Scientist: The target is TrxA, a thioredoxin from an uncultured Caudovirales phage: MNMKILKFSASWCGPCKMLSMTIKGIEDQIPYPVEEIDIDVNTEMAQKYSIRGVPTMVLVDGDKEVKRKVGAMTTPELKQFLSI

The starting design is a nanobody: QVQLQESGGGLVQAGGSLRLSCTVSGRISSTDSMGWFRQAAGKGREFVAAMIWGGSSPYHTDSVKGRFTISKDSAKNTMYLQMNSLKPEDTAVYYCAHSRDRAFRLDPDGYPNWGQGTQVTVSS

How does it sit?

Colleague: It uses CDR2 and CDR3. Numbering each chain sequentially, without an antibody scheme, binder I52 rests against target P15, and Y59 against target W12. In CDR3, F104 covers target W12, C13 and P15, while R105 meets V70 and D107 forms a salt bridge with R52. The backbones of binder R102, F104 and L106 hydrogen-bond to those of target A72, V54 and R52, respectively. All structures and binding changes here are computed, not measured.

Scientist: What does P58T do in CDR2?

Colleague: It is expected to enhance affinity, and this variant becomes the parent sequence. The proline has no lasting contact, and threonine only grazes target W12. However, binder S57 gains hydrogen bonds to the backbone of target W12 and G14. Removing the rigid proline may let its neighbour settle there.

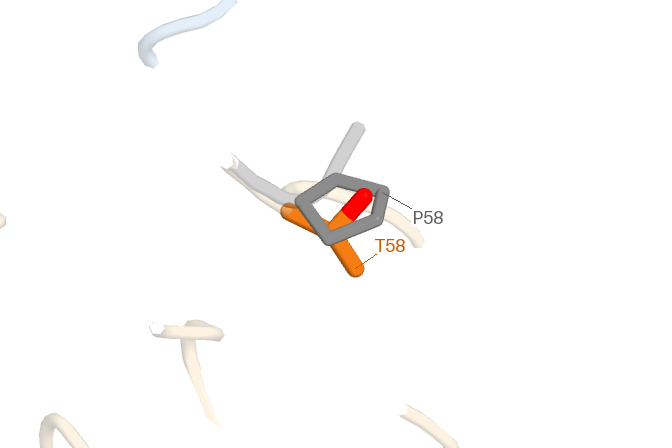
The P58T swap, with no target residue near enough to draw; close-ups show old side chains in gray, new ones in orange and target residues in blue. Dashes in these pictures mark polar contacts in a single prediction; a bond that most other predictions lack is treated as absent in the text.

Scientist: And S57N, next door?

Colleague: Predicted binding is unchanged, so the parent sequence stays. Asparagine makes the same backbone hydrogen bonds to target W12 and G14 as serine.

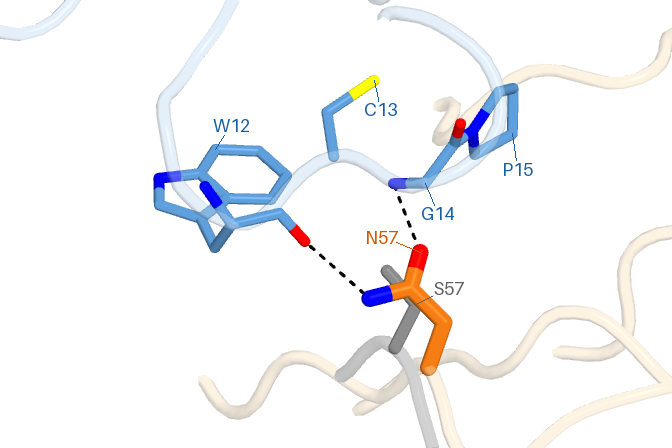
S57N beside target W12, C13, G14 and P15.

Scientist: What about Y59F?

Colleague: It is predicted to be tolerated, without a gain, and is not kept. Both rings lie against target W12, suggesting that the hydroxyl adds little.

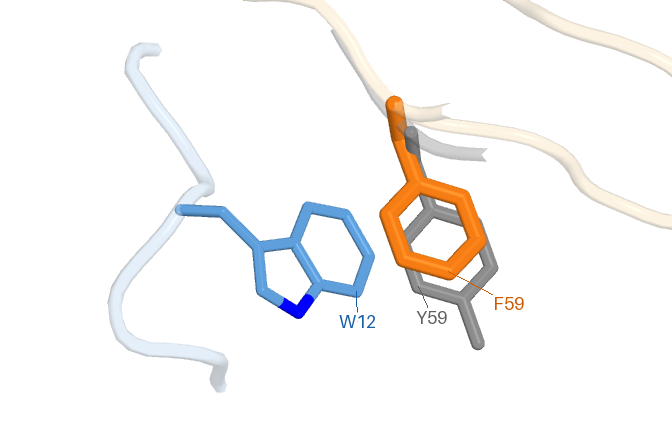
Y59F beside target W12.

Scientist: Suppose Y59L comes with A103T in CDR3.

Colleague: That variant ranks far lower. It has no reliable placement, so new contacts can't be read. Leucine removes the ring against target W12, while threonine adds a branch where alanine skims target P15, V54, P55, V70 and G71. Either could be responsible.

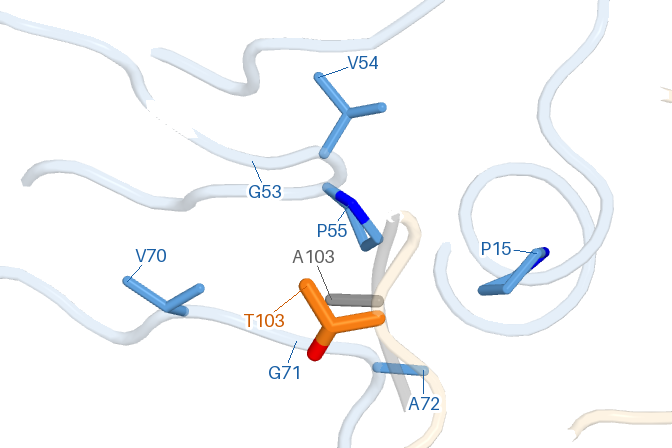
A103T among target P15, V54, P55, V70 and G71.

Scientist: How about A103R with D107T?

Colleague: The pair is predicted to be severely damaging, and the binding mode is uncertain. Arginine may be too long for the alanine's space, and threonine removes a negative charge beside target R52. Their effects can't be separated.

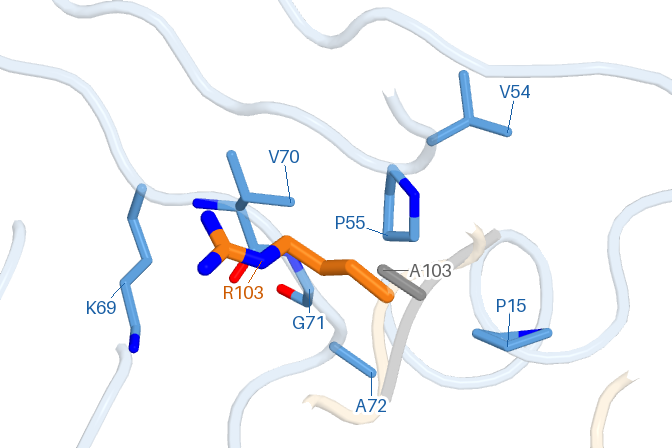
A103R laid onto the earlier design's pose, near target P15, V54, P55 and V70.

Scientist: And S57N together with D107F?

Colleague: Predicted binding is improved, and both swaps enter the parent sequence. Asparagine retains the bonds to target W12 and G14. Since S57N alone is neutral, D107F probably supplies the gain. Like aspartate, phenylalanine contacts target R52, but its ring can lie along the arginine and may form a cation–π interaction.

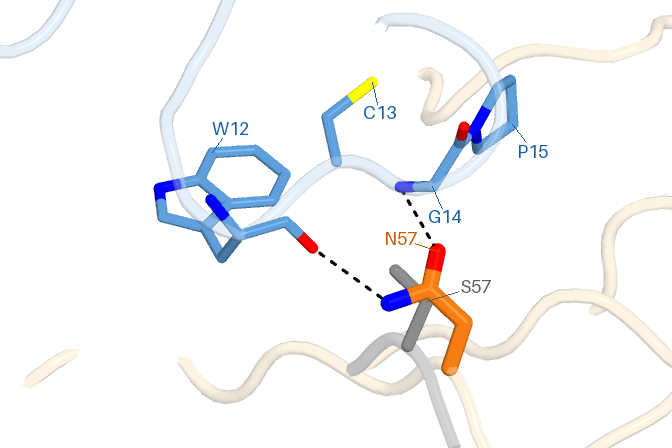
S57N next to target W12, C13, G14 and P15.

Scientist: What happens with I52D and D109Y?

Colleague: They are expected to reduce affinity sharply, and no dependable pose emerges. In the parent sequence, binder I52 touches target P15, and D109 in CDR3 forms a salt bridge with target R52. The variant puts a charge at a nonpolar contact and removes an ion pair, so either swap could be costly.

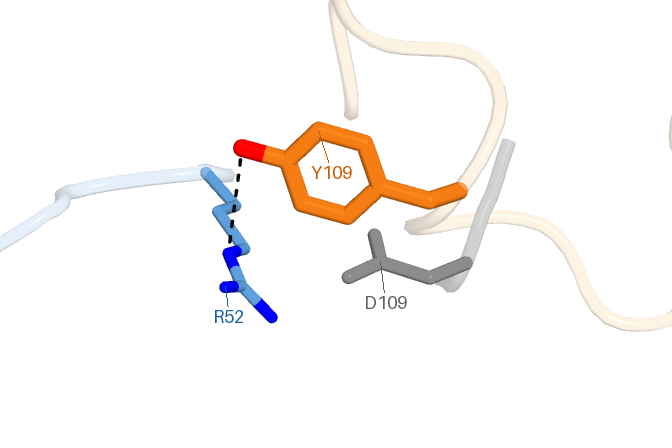
D109Y beside target R52.

Scientist: What does R102Y do in CDR3?

Colleague: It is predicted to be advantageous and is carried forward. Arginine's salt bridge with target E77 and its extra hydrogen bond to A72 disappear, but the backbone-to-backbone bond with A72 survives. Tyrosine lies against target P15 and M18 as well as A72. Covering that nonpolar patch seems worth more than the lost polar contacts.

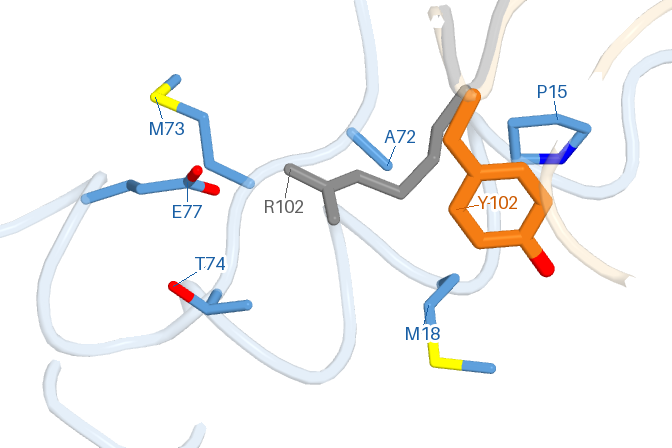
R102Y with target P15, M18, A72 and E77.

Scientist: And N57I with L106D?

Colleague: This combination is expected to hurt badly, and its placement is unreliable. Isoleucine's side chain cannot reproduce asparagine's hydrogen bonds to target W12 and G14. Binder L106 now touches W12 besides bonding to the R52 backbone, and aspartate may suit that aromatic neighbour poorly. Neither swap is isolated.

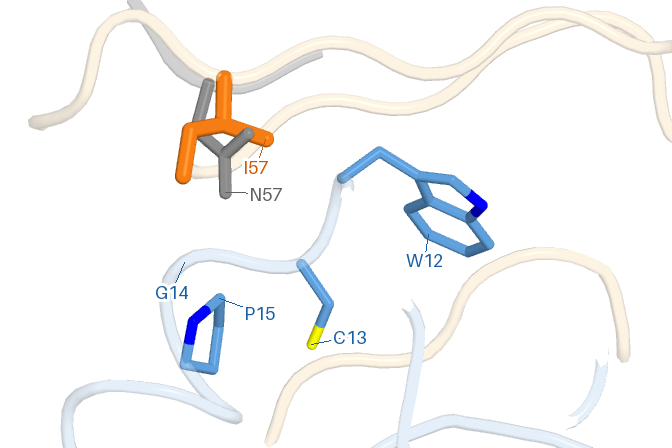
N57I laid onto the earlier design's pose, near target W12, C13, G14 and P15.

Scientist: How does A103S fare with F107D?

Colleague: Predicted binding is greatly reduced. Serine brushes the same target residues as alanine, and aspartate still meets target R52, so the contacts don't explain the drop. Losing the ring at 107 fits the earlier result there, but a hydroxyl in the largely nonpolar surroundings of 103 may also cost something.

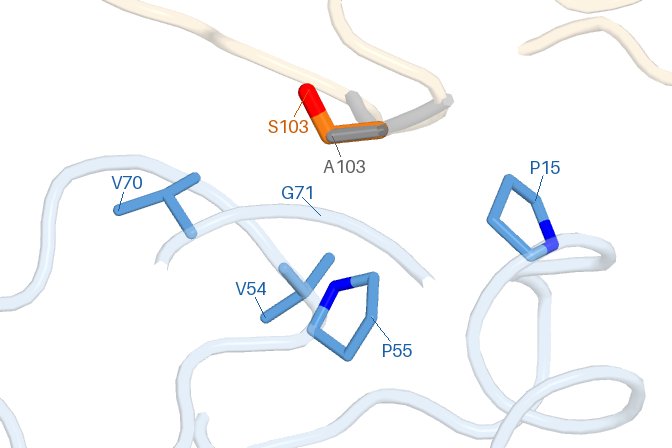
A103S among target P15, V54, P55, V70 and G71.

Scientist: What about N57V alone?

Colleague: It ranks much lower. Valine touches target W12, but the hydrogen bonds to the W12 and G14 backbone are gone. With serine and asparagine performing alike, this position appears to need a small polar side chain.

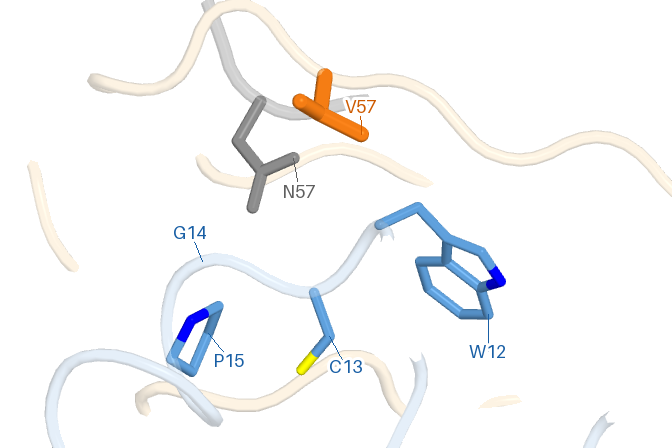
N57V near target W12, C13, G14 and P15.

Scientist: And F104E, in CDR3?

Colleague: That swap is predicted to be highly damaging. Phenylalanine covers target W12, C13 and P15 and makes a backbone bond with V54. Glutamate instead meets target R52 and G53, and the pose shifts. Binder N57 loses both hydrogen bonds, and Y102 leaves target P15. New contacts from binder I52, D101 and A103 don't compensate, suggesting that the ring anchors the whole arrangement.

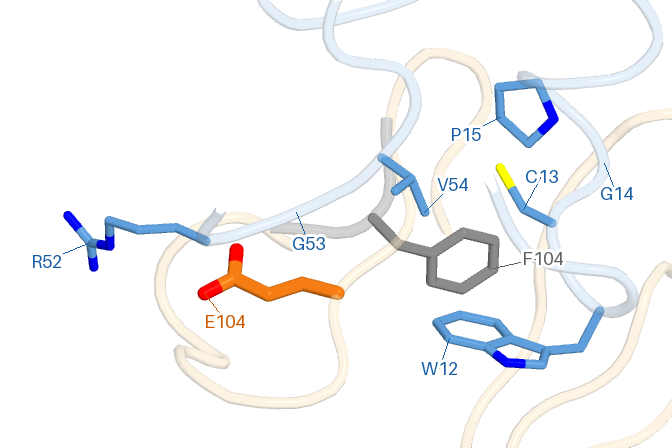
F104E with target W12, C13, P15, R52, G53 and V54.

Scientist: What does Y59G do?

Colleague: It is expected to reduce affinity substantially. Glycine has no side chain to replace tyrosine's contact with target W12, and it may loosen the loop too. Given the neutral Y59F result, the ring seems to be what matters.

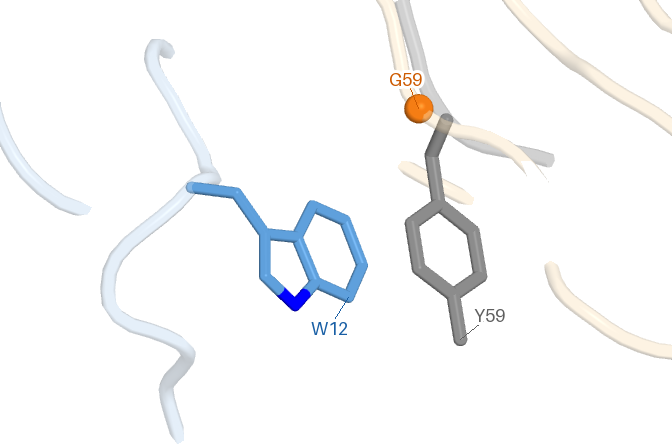
Y59G near target W12.

Scientist: How about A103Y?

Colleague: The variant ranks far below the parent sequence. Where alanine makes only light contact, tyrosine presses against target G53, V54, P55, V70 and G71 and hydrogen-bonds to the G53 backbone. Binder L106 also reaches G53, but R105 loses target V70. The added contacts don't explain the fall; the ring may crowd the loop out of its preferred fit.

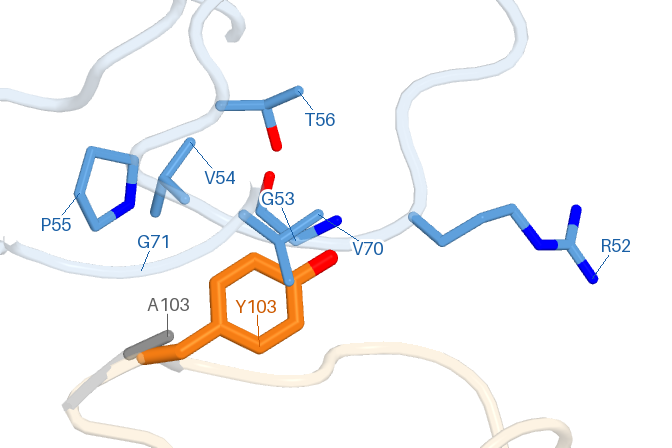
A103Y among target G53, V54, P55, V70 and G71.

Scientist: And M34L in CDR1, with Y102R?

Colleague: Together they are expected to hurt. Neither residue at 34 has a lasting target contact. Arginine restores the salt bridge with target E77 but gives up P15 and M18. That reversal is the likely cause, given R102Y alone, though an indirect effect of M34L remains possible.

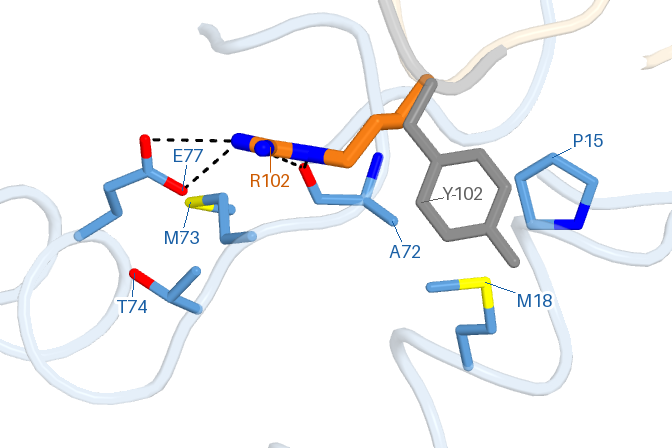
Y102R with target P15, M18, A72 and E77.

Scientist: What about P112D in CDR3?

Colleague: It is expected to help, and it joins the parent sequence. Neither proline nor aspartate holds a contact with the target, so the interface offers no direct explanation. A change in loop shape or charge is possible.

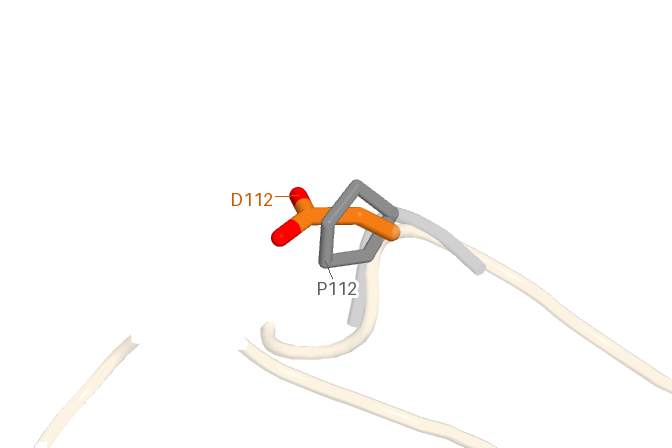
P112D, with no target residue near enough to draw.

Scientist: Which design comes out best overall?

Colleague: The one carrying S57N, P58T, R102Y, D107F and P112D. It ranks far higher than the start, with a confidently predicted interface. Its sequence is: QVQLQESGGGLVQAGGSLRLSCTVSGRISSTDSMGWFRQAAGKGREFVAAMIWGGSNTYHTDSVKGRFTISKDSAKNTMYLQMNSLKPEDTAVYYCAHSRDYAFRLFPDGYDNWGQGTQVTVSS

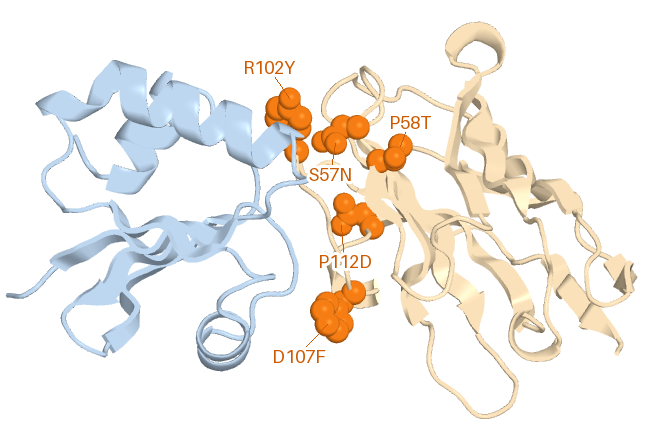
The final complex, with the target in pale blue, the binder in pale orange and side chains that differ from the start as orange spheres.

Scientist: So what does this target want from a binder?

Colleague: The predictions favor aromatic side chains at four binder positions: F104 over target W12, C13 and P15, tyrosine or phenylalanine at 59 against W12, Y102 across P15, M18 and A72, and F107 along R52. They also favor serine or asparagine at 57 for bonding to the target backbone, and alanine at 103, where every variant with a replacement ranks far lower. Threonine at 58 and aspartate at 112 are preferred to proline, apparently for indirect reasons.

The best design also keeps binder I52 on target P15, R105 on V70, and L106 and D109 at R52, though no swap tests these alone. Its backbone bonds to target A72, V54 and R52 look worth preserving. The predictions argue against a charge at 104, a nonpolar side chain at 57, bulk at 103 or glycine at 59, and against trading the ring at 102 for a salt bridge.